Editing a nanobody against a Streptomyces RidA family protein

The starting design is a 114-residue nanobody (VHH) with no well-defined place to sit on its target, a RidA family protein from Streptomyces. The structures and binding outcomes here are all model predictions, and experiments might show something different.

Target sequence: MTDSVRRLASENPWEESFGYSRAVELPTGLVLVSGCTSTVGGQISAGGPYEQAVTAFGVAIDALKELGLGREHVVRTRMYLTHARDVEDVGRAHKELFGEVRPAASMLIVSGFVDPSLVVEVEVEAYRGGAG

Starting nanobody: QVQLVESGGGLVQVGGSLRLSCVVSGSVHLIVGIGWYRQAPGKRREMVADIRNYGKTFYAGSVKGRFTISRDNAKKTSYLQMNNVKPEDTGVYYCRLDATKFYWGQGTQVTVSS

Modelled complex:
């Protein structure tokens, strides 16, 4: 009974409304972070695909910091984009943030997000034993 | 070249206080934060405190309420104020700059004696 799933909540009211967590940590040390966008504190940060990607990854990394982890523990990233033209900008943000960490990564084009001003959403997975 | 130099370590009595400093020299493209980590003998290096470039702070549960991270951007310096220290706080303390790379300092020893 000492090995249970740890759940992190954030200030996002949708978590209660739709029944999800900002992040969960499994007893094995695997951490799953829910999708993040450039929406911070209920406000959408202005900016293009590079700036949205940096902010979105920042939100995900903040969730890891709440659990005592960080960017260096990331083992998987997924990037969802609304426009193929944005691949290079989002890829640059990813390389700048994770170029030494080198997680497994996917970049996908999707039809859109709930808010049309958003052009990128990201997911990360981390592993508590994975720094290094 | 980016360099981080810690100072302020040493011997401190249980319940005492110590202030660590980390001076950053050089310039970097993308800075997202700076933090303090510690490594006790036989253990992994673990986060102690972290401050994001926009000011949000994070602390390990074991140091909350006792340690405070701050920074002075004009001096390019991060501080870790350690109050009410305990024997389990003994270890090598490293600062780390979170930028496009992870830049580490050389470490400074903190030893808490009874």
């Amino acid at each position: 009974m000492t090995d249970s799933v740890r759940r992190l909540a954030s200030e996002n009211p949708w978590e209660e409304s739709f029944g999800y967590s900002r992040a969960v940590e499994l007893p094995t040390g695997l951490v799953l972070v829910s999708g993040c966008t450039s929406t911070v504190g209920g406000q959408i940060s202005a900016g293009g695909p590079y700036e949205q990607a940096v902010t979105a990854f920042g939100v995900a990394i903040d969730a890891l910091k709440e659990l005592g982890l960080g960017r260096e523990h990331v083992v998987r990233t997924r990037m969802y984009l609304t426009h193929a033209r944005d691949v290079e900008d989002v890829g640059r943000a990813h390389k700048e943030l994770f170029g030494e960490v080198r997680p497994a990564a996917s970049m996908l084009i999707v039809s859109g997000f709930v808010d049309p001003s958003l052009v990128v959403e990201v997911e990360v997975e981390a592993y508590r034993g994975g720094a290094g | 070249q980016v360099q981080l130099v810690e100072s302020g370590g040493g011997l401190v009595q249980v319940g005492g206080s110590l202030r660590l400093s980390c001076v950053v020299s050089g310039s970097v493209h993308l800075i997202v934060g700076i933090g303090w980590y510690r490594q006790a003998p036989g253990k992994r290096r673990e986060m102690v405190a972290d401050i994001r470039n926009y000011g949000k702070t994070f602390y390990a549960g074991s140091v909350k309420g006792r340690f405070t991270i701050s920074r002075d951007n004009a001096k390019k310096t991060s501080y870790l104020q350690m109050n009410n220290v305990k024997p389990e706080d003994t270890g090598v303390y490293y600062c780390r700059l979170d930028a496009t790379k992870f830049y580490w300092g050389q470490g400074t020893q903190v030893t808490v004696s009874s």

Numbering runs sequentially along each chain, without an antibody scheme. Every edit is on the binder, and each variant is compared with the parent, meaning the best design so far.

H29Y swaps a CDR1 histidine for a larger aromatic ring. With the parent's placement uncertain, H29 has no known partner. The edit is predicted to make the binder less sticky toward the target. The variant doesn't settle anywhere either, so contacts can't explain the drop, and H29 stays.

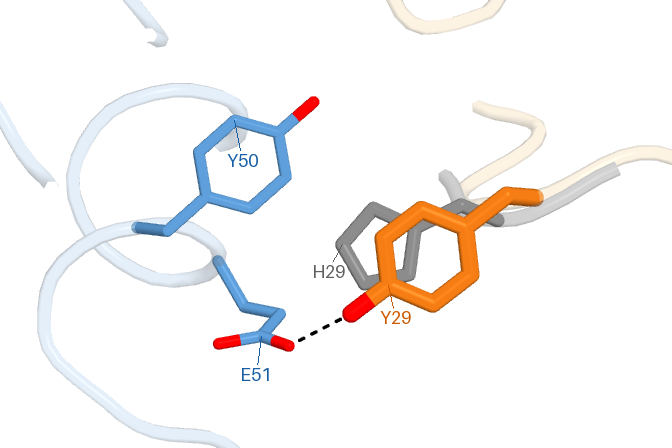
H29Y near target Y50 and E51, with the old binder overlaid on the new pose, the old side chain in gray, the new one in orange and target residues in blue. Dashes in these pictures mark polar contacts in a single prediction; a bond that most other predictions lack is treated as absent in the text.

Next door in CDR1, L30I moves the branch of a hydrophobic side chain closer to the backbone. L30 also has no assignable contacts. The predicted verdict is an impaired binder. Placement stays uncertain and the cause is unclear, so leucine is kept.

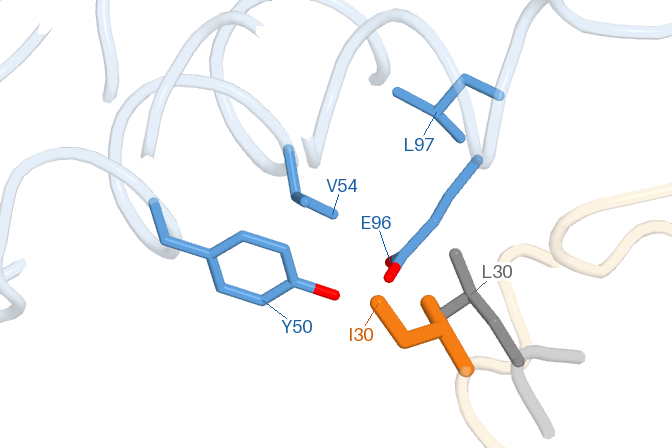
L30I with target Y50, V54, E96 and L97.

H29P replaces the same unplaced CDR1 histidine with proline. This binder is expected to stick worse than the parent, and it finds no definite site. Both replacements give up the imidazole ring, which may matter, but there is no interface to check that against.

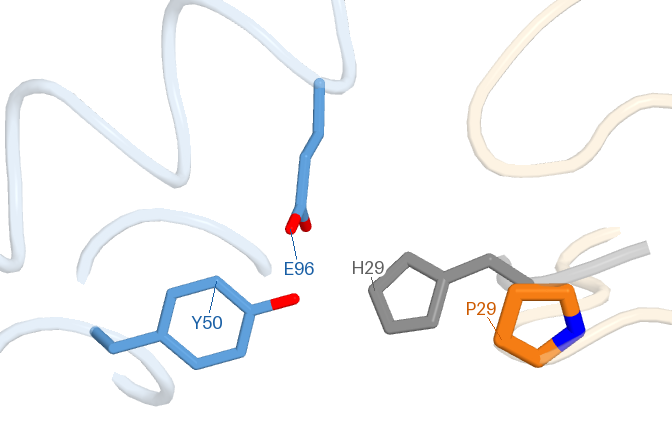
H29P with target Y50 and E96.

In CDR3, A99F puts a phenyl ring on a small residue with no established target contact. The computed outcome is a loss. The binder still lacks a reliable position, so I can't say whether the added bulk is the problem.

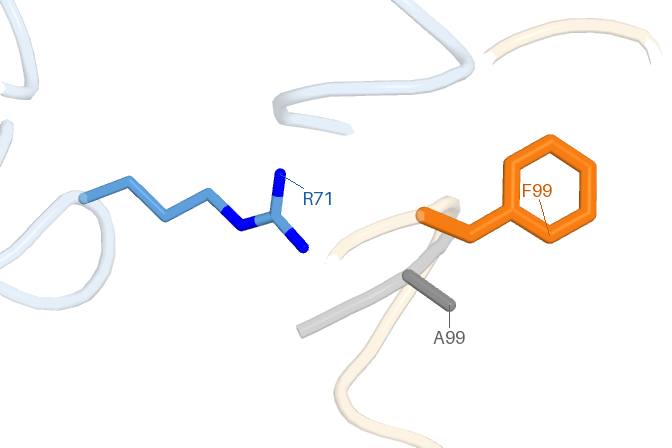
A99F with target R71.

T100V trades the hydroxyl of a CDR3 threonine, whose partners are likewise unknown, for a methyl. On prediction, this seems to hurt binding. No dependable contacts emerge. Since the shape hardly changes, the hydroxyl may be useful.

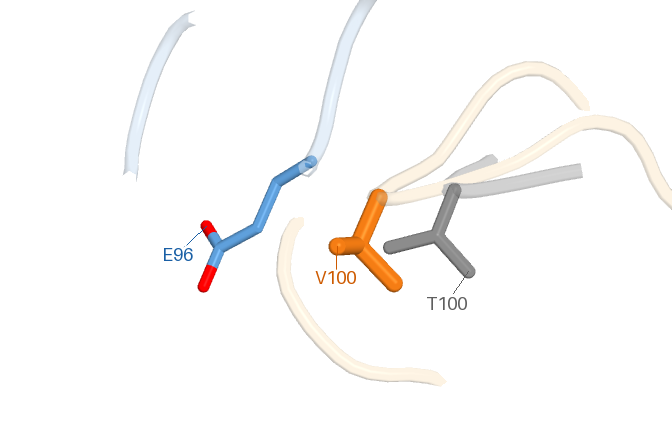
T100V with target E96.

F102H makes a CDR3 ring smaller and more polar, again with no old contacts to go on. In the model, this form performs worse than the parent. Its docking remains unresolved, leaving the result unexplained.

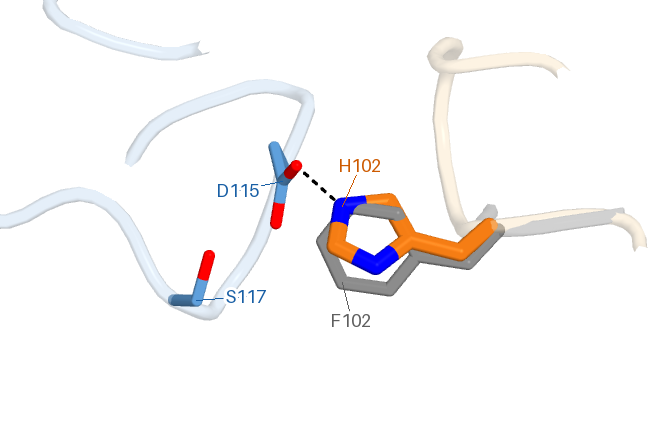
F102H near target D115 and S117, with the old binder overlaid on the new pose.

F58Y adds a hydroxyl to a CDR2 phenylalanine that has no defined partner in this parent. The edit renders the binder less sticky in the prediction. Neither version has a trustworthy pose to show why, and phenylalanine stays.

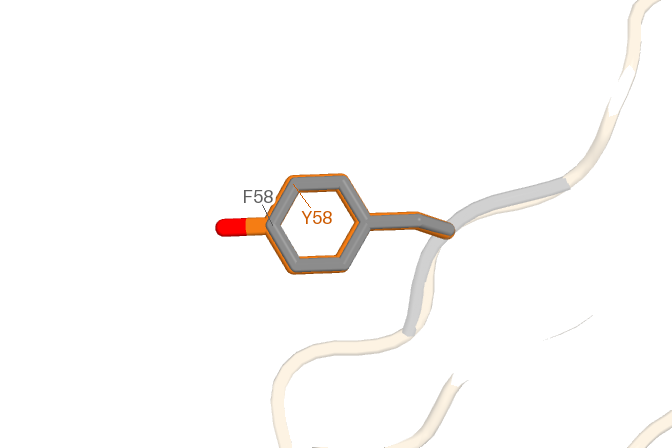
F58Y with the old binder overlaid on the new pose and no target residue close enough to draw.

Back in CDR3, F102L keeps the unplaced side chain hydrophobic but removes its ring. The modelled verdict is a weaker binder, still without a settled site. With histidine also falling short, the position may prefer a large nonpolar ring. The starting design remains the parent.

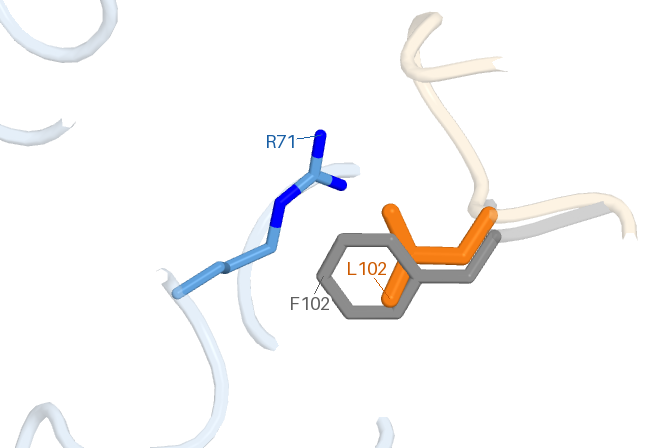
F102L with target R71.

Y54K replaces a CDR2 tyrosine, which has no identifiable contacts, with a flexible, positively charged lysine. This binder is predicted to stick far better than the parent. It now takes up a defined position on the target, yet K54 itself makes no consistent contact, so no direct interaction explains the gain. Lysine may suit the acidic surface around target D62, or the tyrosine may have obstructed this pose. Y54K is carried forward into the new parent.

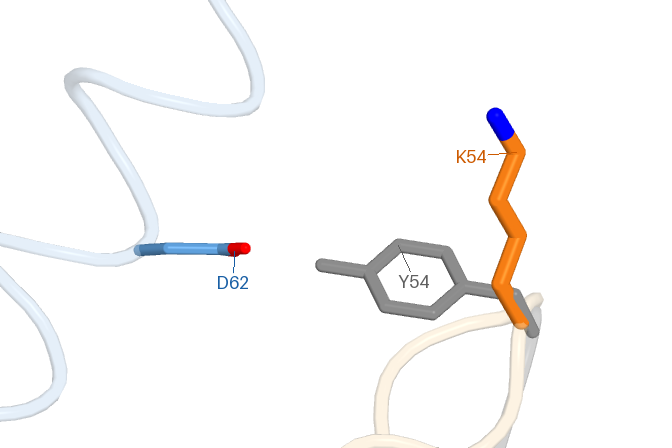
Y54K with target D62.

T100Y enlarges the CDR3 threonine, which in this parent rests against target E96. The predicted outcome is a loss. The tyrosine only grazes target R71, E96 and E100, probably because it is too large to sit where threonine does. Valine also fell short earlier, so being both small and polar may count here. T100 stays.

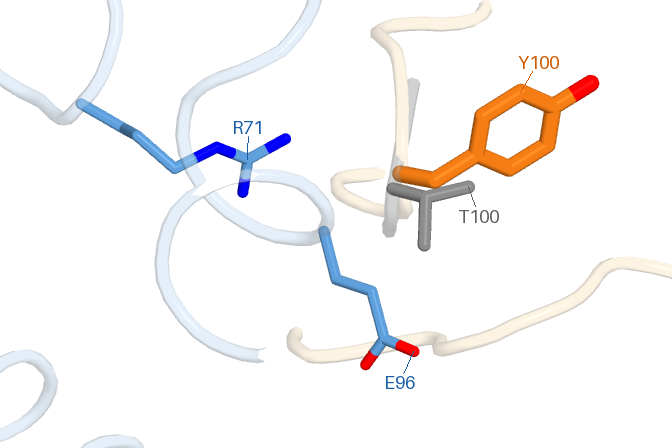
T100Y with target R71 and E96.

F58S removes the CDR2 ring that lies against target D62, K65 and E66. In the model, this seems to hurt binding badly, and the binder loses its defined position. Those helix residues are charged, but their side chains have carbon stems that a flat ring can cover. Serine is presumably too small to do that.

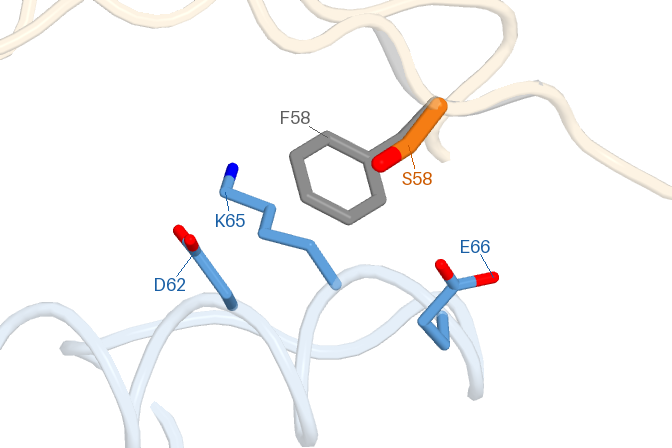
F58S with target D62, K65 and E66, with the variant overlaid on the earlier design's pose.

D98R reverses the charge of a CDR3 aspartate that forms a salt bridge with target R71. This form is predicted to perform far worse than the parent. It no longer docks reliably. The likely reason is that an attractive pair is gone, with a second positive charge brought toward R71 in its place.

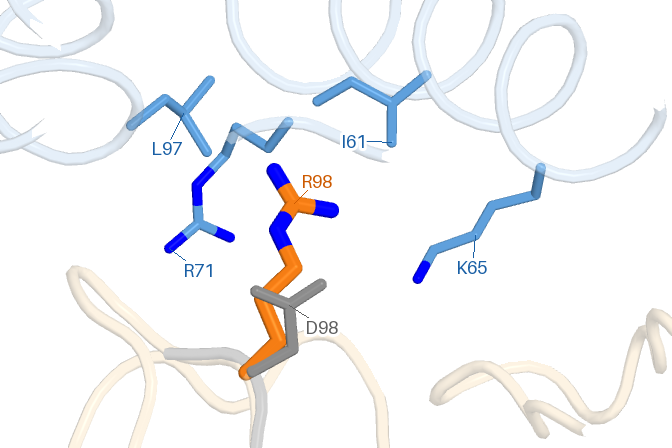
D98R with target I61, K65, R71 and L97, with the variant overlaid on the earlier design's pose.

F58M offers target D62, K65 and E66 a flexible hydrophobic chain in place of the ring they touch. The edit makes the binder much less sticky in the prediction, and the pose becomes uncertain. Hydrophobicity alone apparently isn't enough, which suggests that the ring's shape and rigidity matter.

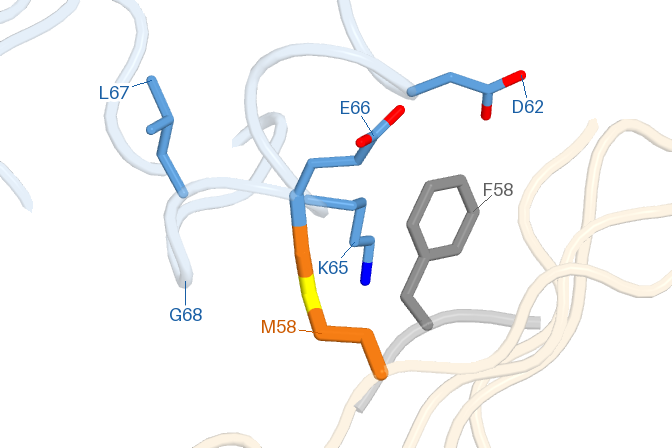
F58M with target D62, K65, E66, L67 and G68.

F58Y comes up again, now on the parent carrying K54, where the phenyl ring contacts target D62, K65 and E66. The computed verdict is a severely impaired binder. Even with the ring retained, the variant has no stable placement. The fit may be too close to take an extra hydroxyl without rearranging.

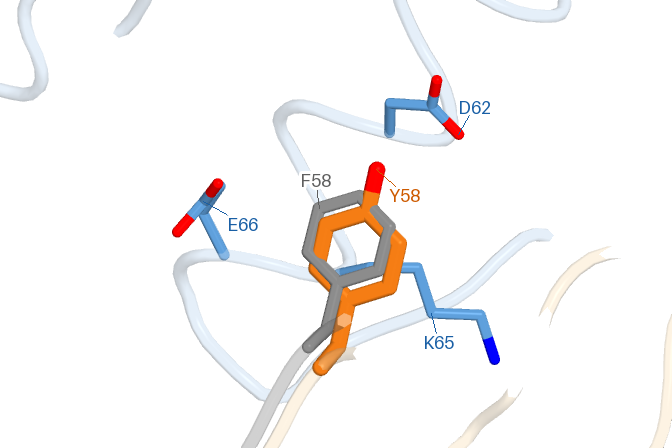
F58Y with target D62, K65 and E66.

D98P replaces the aspartate paired with target R71 with an uncharged residue that restricts the backbone. This binder is expected to stick far worse than the parent, and its position is again unresolved. Proline may distort CDR3, but the simplest reading of both D98 variants is that the salt bridge anchors the pose.

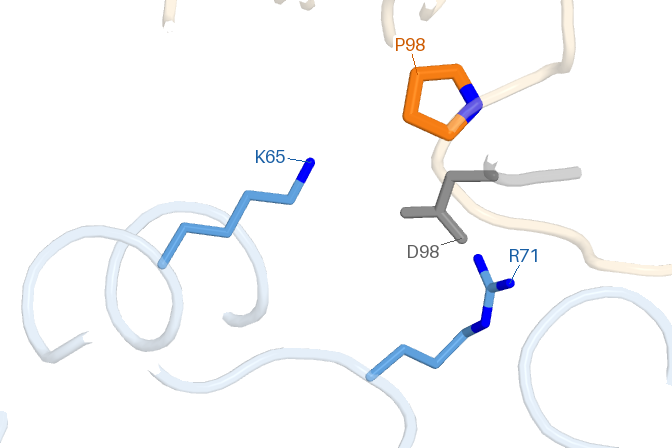
D98P with target K65 and R71.

K101Y puts an aromatic ring in place of the CDR3 lysine that leans on target E100. The modelled outcome is a loss. Tyrosine touches E100 too, so the contacts alone don't account for it. Lysine's positive charge plausibly suits a neighboring glutamate better, even without a salt bridge. The parent still carries only Y54K.

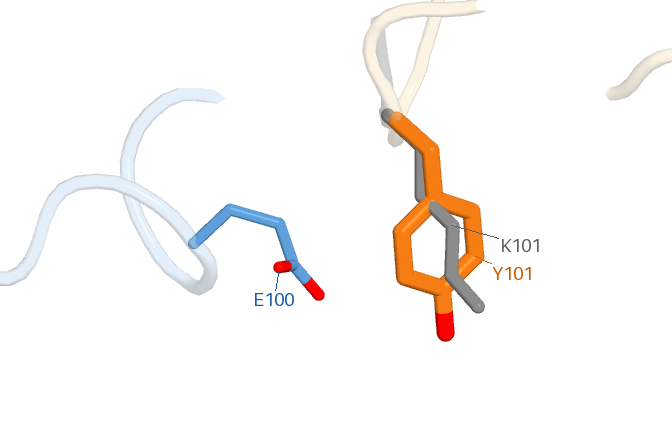
K101Y with target E100.

R52N shortens and neutralizes a CDR2 arginine that sits near target K65, another positive charge. On prediction, this seems to help binding. N52 hydrogen bonds to target D62, so the edit likely trades a repulsion for a favorable polar contact.

The interface shifts elsewhere too. Binder L30 now meets target L97, and binder K56 forms a salt bridge with target E66. Binder R96 no longer crowds target K65 with its like charge, while framework residue Y37 loses its hydrogen bond to that lysine. These changes may all contribute to the net result. R52N joins Y54K in the parent.

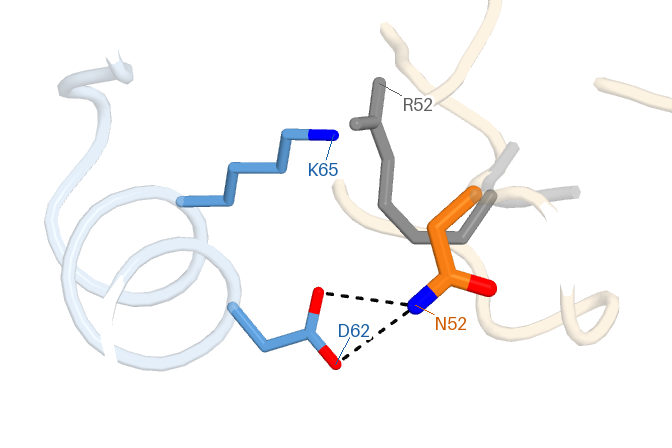
R52N with target D62 and K65.

F58Y is tried on this updated parent, whose F58 still covers target D62, K65 and E66. This form is predicted to perform worse than the parent. The pose does hold this time: Y58 hydrogen bonds to target D62 and stays against K65 and E66, and binder F102 gains a backbone hydrogen bond to target E100. The contacts don't explain the loss, though the hydroxyl may cost more to pull out of water than its bond repays. Tyrosine falls short on all three parents, so F58 stays.

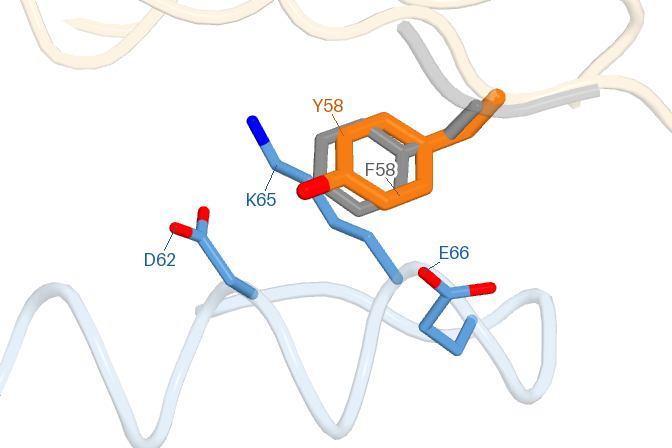
F58Y in the N52 background, with target D62, K65 and E66.

The best design overall carries R52N and Y54K. It is predicted to bind far better than the start, with a confidently modelled interface.

Final nanobody: QVQLVESGGGLVQVGGSLRLSCVVSGSVHLIVGIGWYRQAPGKRREMVADINNKGKTFYAGSVKGRFTISRDNAKKTSYLQMNNVKPEDTGVYYCRLDATKFYWGQGTQVTVSS

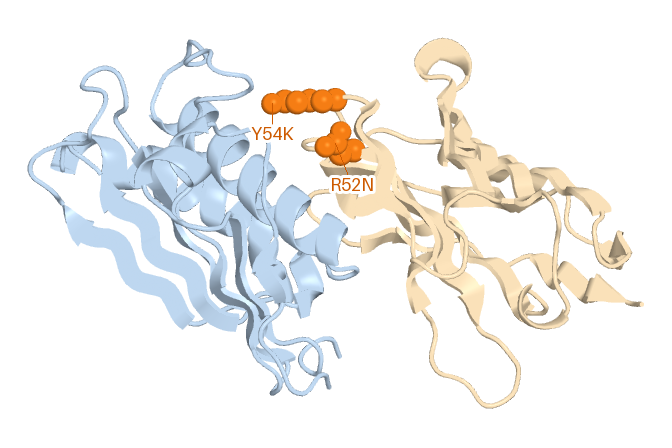
The whole final complex, with the target in pale blue, the binder in pale orange and the side chains that differ from the start as orange spheres.

For this target, the predictions favor matching the charges on a mostly helical surface while keeping a few well-fitted nonpolar contacts. Along target D62, K65 and E66, that means phenylalanine at binder 58 and a neutral hydrogen-bonding side chain at 52, with salt bridges from binder D50 to target K65 and binder K56 to target E66. Lysine is strongly favored over tyrosine at binder 54, despite having no steady partner.

In CDR3, the predictions favor aspartate at 98 to pair with target R71, and binder R96 makes another salt bridge, to target E72. Binder A99 hydrogen bonds to R71 through the backbone, and binder F102 lies against target R71, E72 and V101. A small polar T100 suits target E96, and K101 suits target E100. From CDR1, H29 hydrogen bonds to target E96 and L30 contacts target L97. The support for these side chains is uneven: D50, K56 and R96 are never edited, and positions 29, 30, 99 and 102 are edited only before there is a reliable pose.

The predictions argue against putting arginine near target K65 or R71, giving up the acid at binder 98, placing tyrosine at 100 or 101, and altering the ring at 58, even when the change adds a hydrogen bond.